# Mutating a nanobody against a TetR C-terminal domain

Any binder at this site must cover nonpolar side chains on a mostly helical surface while accommodating the arginine, lysine and glutamine beside them, whose polar ends are costly to bury without a partner. The target is a Lactobacillaceae protein containing a Firmicutes-type TetR transcriptional regulator C-terminal domain, and the binder is a 126-residue nanobody.

Target sequence: MFRQDYIQATNQAHSYTISLLIQVTQQLLSHKSFYRQVYQVNSQNSINHYIYQFNLKLATQAVMSNYHQEHLTVEQTLAIKYHTYGTMALFQELLYDQLDIPLNDLCIFEYQRTPDFLKQALSKNF

Starting nanobody: QVQLQESGGGLVMTGGSLRLSCAVSGRLFMISDVAWFRQAPGKEREFVSGMEWFGRKTYSADSVKDRFTISRDKTKNTVYLQMNSLKPEDTAVYYCAAVVIYLKDELTGPGDYDYWGQGTQVTVSS

Predicted structure:
Amino acid sequence: MFRQDYIQATNQAHSYTISLLIQVTQQLLSHKSFYRQVYQVNSQNSINHYIYQFNLKLATQAVMSNYHQEHLTVEQTLAIKYHTYGTMALFQELLYDQLDIPLNDLCIFEYQRTPDFLKQALSKNF
Amino acid sequence: QVQLQESGGGLVMTGGSLRLSCAVSGRLFMISDVAWFRQAPGKEREFVSGMEWFGRKTYSADSVKDRFTISRDKTKNTVYLQMNSLKPEDTAVYYCAAVVIYLKDELTGPGDYDYWGQGTQVTVSS
């Protein structure tokens, strides 16, 4: 479900933008009951693990492609992990109506907090 | 989001060699794997050989692993299939395929792949 939602939401995108983040988040929320159910399984780690690994792979590949690197630096790795965990935790709170903020404002915040090297890599590769 | 174009097909004698090319374009940073499949008349599309786009791992169907080699030229965004010791049973339309971010290894099913080329005919004569 998550992989297909991401592909569908980004299919027509031409740049990493606030609008793209809104579209991705809206696509995920269109399957809100599915995501709530999988998060209620005894081990939430399976869906969180999948989303984490997906985002990590996506970000890593974008950075390696944009900067012509074969490996991430330690600092790049930590920055990507930190951002990924933060965005995943905020999504889970949004999913359960535990985050009282308009979707647009959340996406603006997440866009602004995207590490500069990652924002550049994602913007150039779209 | 990803476009693939095969070339290099043709007629070759049994025991001969041929090299297929697959030009890959579009959102390259999202690709996990690229693979070759083939389809003989009246048969289902079958896996031939695949590789990681951002890694070094390659994998091949047992029937071809000693004769076919998949490789990539990073500077040209092109995947190759070197086919040696060709047999009449290798006669088929050969397709190049790509999968966007996928967390499982060694994707051998045609249903695992998101984007497909038009195919190139390989005919091995006696």
């Amino acid at each position: 479900m998550f992989r297909q939602d991401y592909i569908q939401a980004t299919n027509q995108a031409h740049s990493y933008t606030i609008s793209l983040l809104i579209q991705v988040t809206q696509q995920l929320l269109s399957h809100k009951s599915f995501y709530r159910q999988v998060y209620q399984v005894n081990s939430q780690n399976s869906i969180n693990h999948y989303i984490y690994q997906f985002n990590l792979k996506l970000a890593t590949q974008a950075v390696m492609s944009n900067y012509h690197q074969e490996h991430l630096t330690v600092e790049q790795t930590l920055a990507i992990k930190y951002h990924t965990y933060g965005t995943m935790a905020l999504f889970q709170e949004l999913l359960y109506d535990q985050l009282d903020i308009p979707l647009n404002d959340l996406c603006i915040f997440e866009y602004q907090r995207t590490p500069d090297f990652l924002k550049q890599a994602l913007s150039k590769n779209f | 989001q990803v476009q693939l174009q095969e070339s290099g097909g043709g007629l070759v004698m049994t025991g001969g060699s041929l090299r297929l090319s697959c030009a890959v374009s579009g959102r390259l940073f999202m690709i996990s794997d690229v693979a070759w499949f083939r389809q003989a008349p009246g048969k289902e599309r079958e896996f031939v050989s695949g590789m990681e786009w951002f890694g070094r791992k390659t994998y091949s169907a047992d029937s071809v692993k000693d004769r076919f080699t998949i490789s990539r030229d990073k500077t040209k965004n092109t995947v190759y299939l070197q086919m040696n010791s060709l047999k009449p049973e290798d006669t088929a339309v050969y397709y190049c395929a790509a999968v966007v971010i996928y967390l499982k290894d060694e994707l051998t099913g045609p249903g695992d792949y998101d984007y497909w080329g038009q195919g190139t005919q390989v005919t091995v004569s006696s």

All structures and binding outcomes are computational estimates, and none has been measured. Numbering is sequential along each chain, without an antibody scheme. The starting nanobody is the first running best.

## 1. R27H

Upon R27H, the complex is predicted to form less readily. In the binder's CDR1 loop, Arg27 hydrogen-bonds to the backbone of target Thr10 and Ala13 and rests against target Phe126. The mutant cannot be placed reliably, but histidine, shorter and mostly neutral, may be unable to reach that backbone. Arg27 stays.

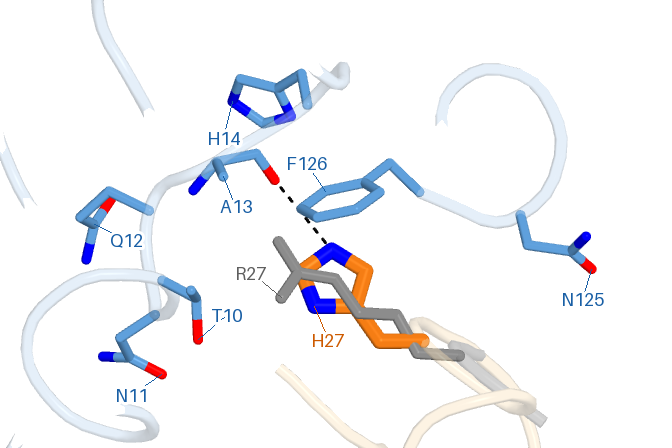
R27H near target Thr10, Ala13 and Phe126, with the old side chain gray, the new one orange and target residues blue. Dashes in these pictures mark polar contacts in a single prediction; the discussion ignores those that don't recur across predictions.

## 2. F29Y/S32P

It would seem that F29Y/S32P leaves predicted affinity lower. Binder Phe29 lies among target Leu58, Ala62, Asn125 and Phe126, and binder Ser32 hydrogen-bonds to target Lys57. Tyrosine adds a hydroxyl to a largely nonpolar contact, while proline removes serine's hydroxyl and constrains the backbone. The mutant's pose is uncertain, either change could be responsible, and neither is kept.

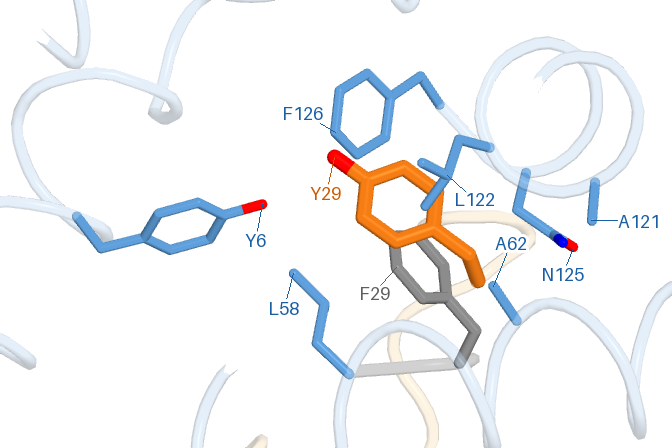
F29Y, overlaid on the earlier pose, near target Leu58, Ala62 and Phe126.

## 3. F29L/F54L

The F29L/F54L mutant loses predicted affinity and is set aside. Binder Phe54, in CDR2, covers target Gln61, Met64 and Ser65. Leucine keeps both mutated positions hydrophobic but lacks a broad, flat ring, so size or shape may matter at one or both. There is no dependable structure to check this against.

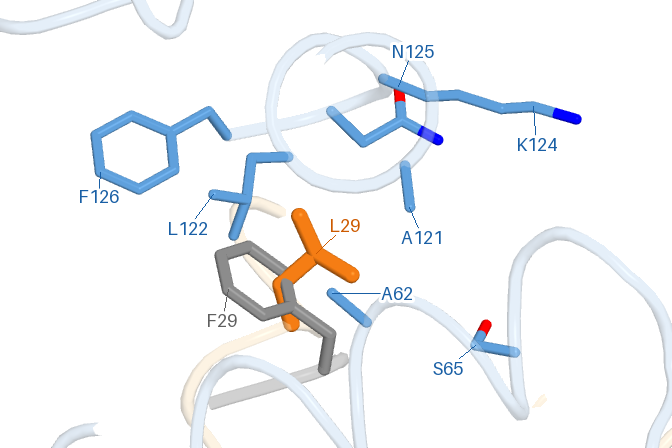
F29L near target Ala62, Asn125 and Phe126.

## 4. F54I/Y102F

With F54I/Y102F, the modelled complex forms less readily. In the binder's CDR3, Tyr102 leans on target Arg3 and hydrogen-bonds through its backbone to target Lys57. Phenylalanine could in principle do both, which casts suspicion on the ring lost at binder position 54. However, the new contacts are unresolved and neither mutation is tested alone. Both are dropped.

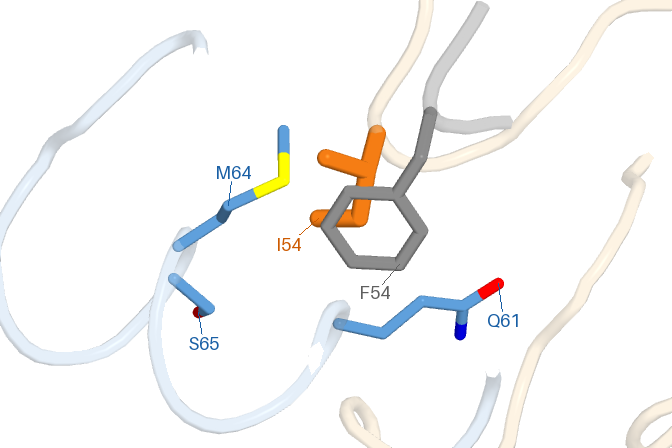
F54I beside target Gln61, Met64 and Ser65.

## 5. V100L

V100L appears to leave computed affinity higher. Like valine, leucine at this CDR3 position touches target Ile7 and makes a backbone hydrogen bond to target Arg3. Binder Gln1 also gains a hydrogen bond to the backbone of target Ile7. The longer side chain plausibly fills the space against the helix more closely. This mutant becomes the running best.

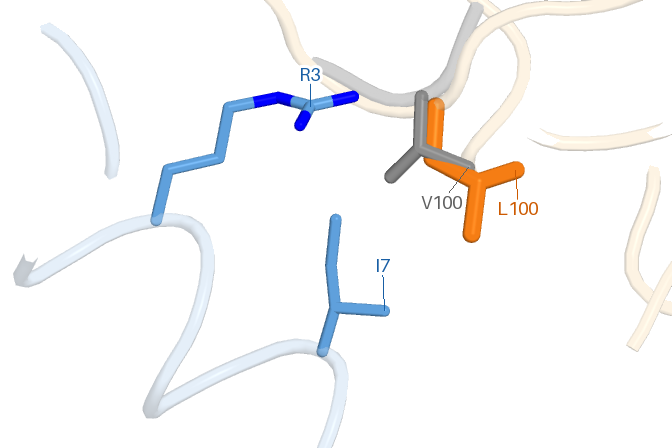
V100L beside target Arg3 and Ile7.

## 6. D114E

The D114E mutant keeps roughly the same predicted affinity. Binder Asp114, in CDR3, forms a salt bridge with target Arg3, and so does glutamate. The pairing seems to tolerate an extra methylene without profiting from it, and the running best retains Asp114.

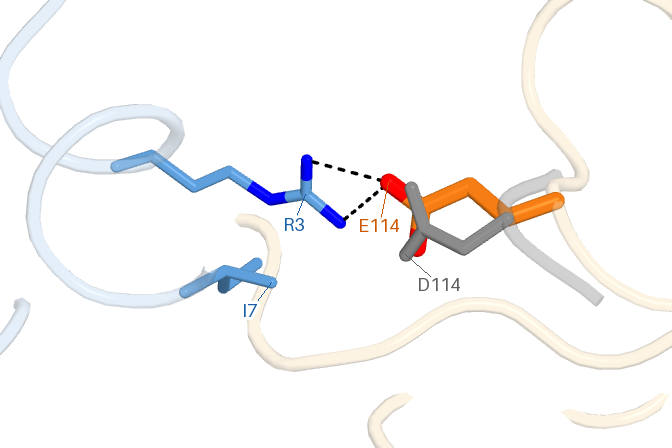
D114E near target Arg3 and Ile7.

## 7. E52R

Upon E52R, the complex is expected to form less readily. Binder Glu52, in CDR2, has no lasting contact with the target, whereas arginine brings a positive charge close to target Lys57. Repulsion is the likely cost, showing how a residue outside the interface can become a liability. Glu52 stays.

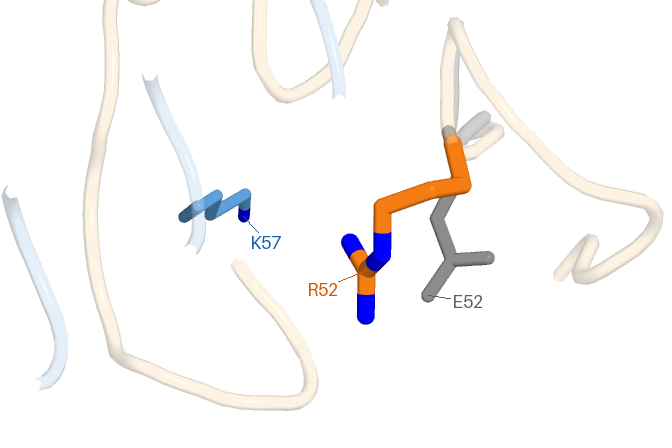
E52R near target Lys57.

## 8. F29Y/L103I

It would seem that F29Y/L103I lowers predicted affinity. Binder Tyr29 preserves the contacts of phenylalanine, though its hydroxyl may be costly to bury. In CDR3, binder Leu103 now lies against target Tyr50, Gln53, Phe54 and Lys57. Isoleucine, which branches nearer the backbone, loses the lysine contact. Either effect could contribute, and the pair is discarded.

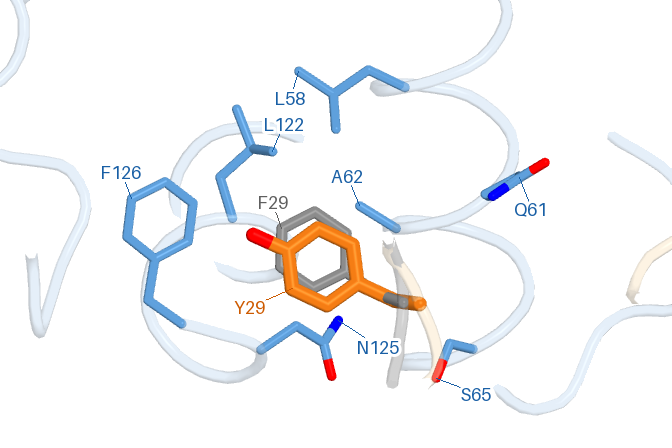
F29Y among target Leu58, Ala62, Asn125 and Phe126.

## 9. R56D/D112E

The R56D/D112E mutant gains predicted affinity. Neither binder position, 56 in CDR2 or 112 in CDR3, touches the target consistently before or after, so contacts do not explain the gain. A more negative binder might suit a site bearing arginine and lysine, but the two mutations are not separated. Both join V100L in the running best.

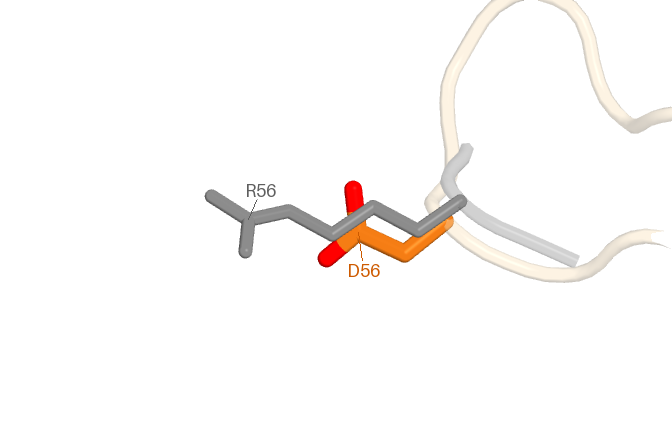
R56D, with no target residue near enough to draw.

## 10. F29K/D114E

After F29K/D114E, the modelled complex forms less readily. Binder Lys29 reaches the backbone of target Ala121 and Lys124 with new hydrogen bonds but gives up target Leu58, as does binder Met30. Binder Arg27 gains a hydrogen bond to target Thr10 while losing target Ala13 and Phe126. Since D114E preserves its salt bridge and is about neutral in mutant 6, the missing ring is the likelier cause. Neither mutation is kept.

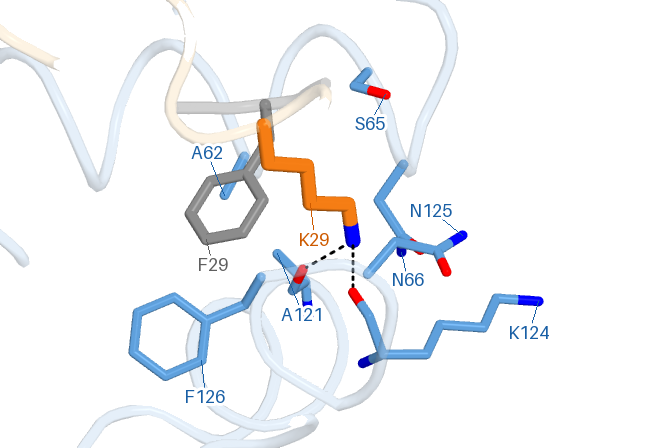
F29K near target Ala62, Ala121, Lys124 and Phe126.

## 11. R27K/L103Y

R27K/L103Y appears to leave computed affinity far lower. Binder Lys27 reproduces arginine's contacts, though not necessarily their strength. Binder Tyr103 still meets target Tyr50 and Gln53 but loses target Phe54 and Lys57, and binder Met30 parts from target Leu58. This suggests that tyrosine fits poorly, without clearing R27K. The running best is unchanged.

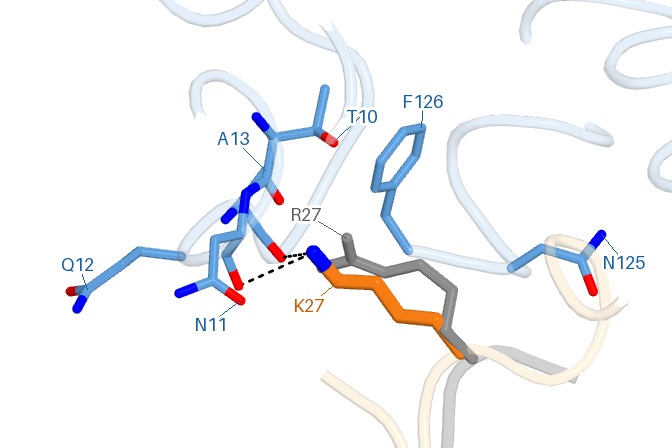
R27K near target Thr10, Ala13 and Phe126.

## 12. L107P

The L107P mutant gains affinity in the prediction. Neither leucine nor proline at this CDR3 position makes a persistent target contact, so the interface offers no direct explanation. Proline restricts backbone rotation and may help hold the loop in its bound shape. L107P is carried forward into the running best.

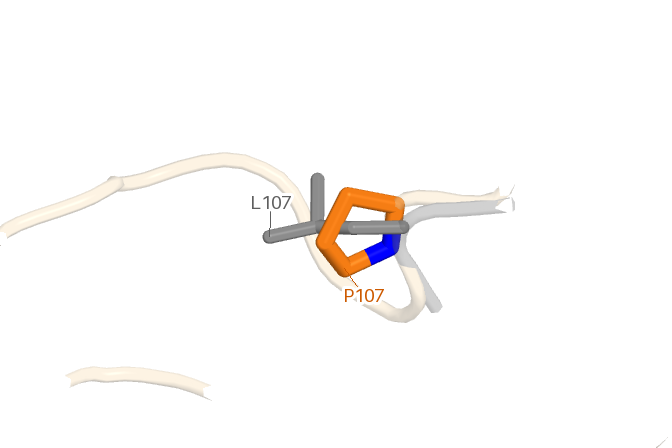
L107P, with no target residue within drawing distance.

## 13. I101D

Upon I101D, the complex is predicted to form far less readily. Binder Ile101, in CDR3, nestles against target Phe54, Lys57 and Leu58, with its backbone hydrogen-bonded to target Arg3. The mutant yields no trustworthy pose. Stripping water from a carboxylate in this hydrophobic patch probably costs more than the nearby positive charges repay. Ile101 stays.

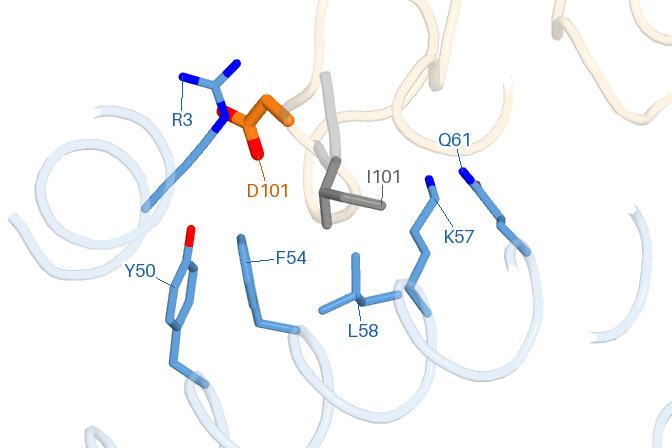
I101D, overlaid on the earlier pose, near target Arg3, Phe54, Lys57 and Leu58.

## 14. Y102E/L103Y

It would seem that Y102E/L103Y leaves predicted affinity much lower. Glutamate removes the binder ring that rests on target Arg3, while tyrosine replaces the leucine lying along the target helix. The new arrangement is uncertain. Both mutants containing L103Y fare very poorly, but each carries a second mutation, so the blame cannot be assigned. The pair is dropped.

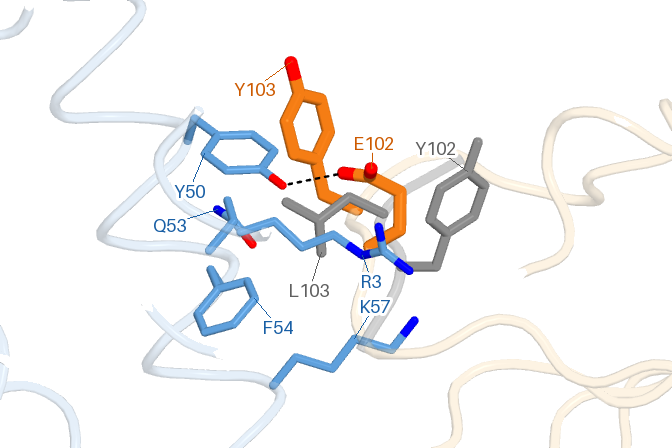
Y102E/L103Y near target Arg3, Tyr50, Gln53, Phe54 and Lys57.

## 15. R27V/F29V

The R27V/F29V mutant loses predicted affinity and is not kept. Binder Val27 still touches target Phe126 but loses the hydrogen bonds to the target backbone. Binder Val29 meets target Gln61, Ala62 and Asn125, yet misses target Leu58, Leu122 and Phe126, which phenylalanine reaches in the running best. Binder Met30 also loses target Leu58. Valine seems too short at one or both positions.

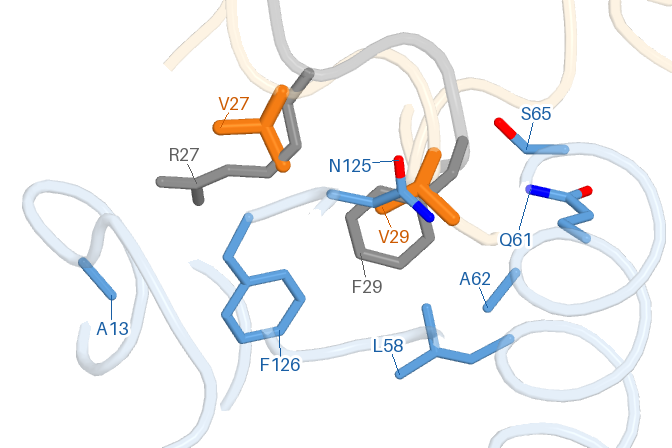
R27V/F29V near target Ala13, Leu58, Ala62 and Phe126.

## The final design and what the target wants

The overall best is mutant 12, carrying R56D/V100L/L107P/D112E. It is predicted to bind far better than the starting nanobody, and its interface is modelled with confidence.

Final sequence: QVQLQESGGGLVMTGGSLRLSCAVSGRLFMISDVAWFRQAPGKEREFVSGMEWFGDKTYSADSVKDRFTISRDKTKNTVYLQMNSLKPEDTAVYYCAAVLIYLKDEPTGPGEYDYWGQGTQVTVSS

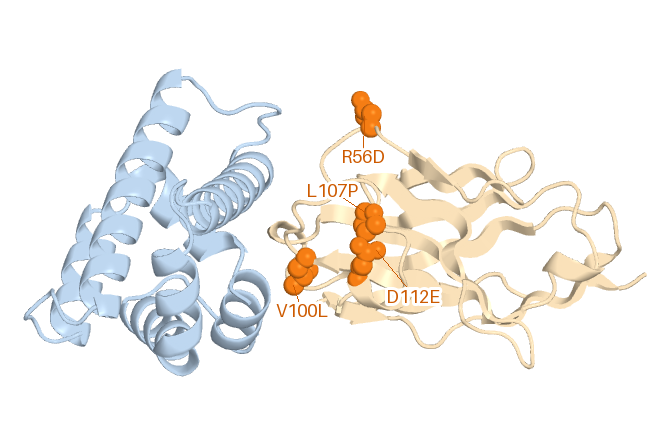
The final complex, with the target pale blue, the binder pale orange and side chains that differ from the start as orange spheres.

The predictions favor hydrophobic packing with polar partners around it. In the binder's CDR1, that means an aromatic Phe29 against target Leu58, Ala62 and Phe126, and a long hydrogen-bond donor, Arg27, reaching the target backbone. CDR2 supplies the ring of binder Phe54. In CDR3, aliphatic Leu100, Ile101 and Leu103 cover the helices, while Tyr102 and an acid of either length at position 114 engage target Arg3. The preferences at binder positions 29, 54, 102 and 103 rest on paired mutations and are less certain.

Away from direct contact, the predictions favor binder Pro107 and the Asp56/Glu112 pair. They disfavor charge at binder positions 29 and 101, a positive side chain near target Lys57, and shorter or differently shaped replacements that give up existing contacts.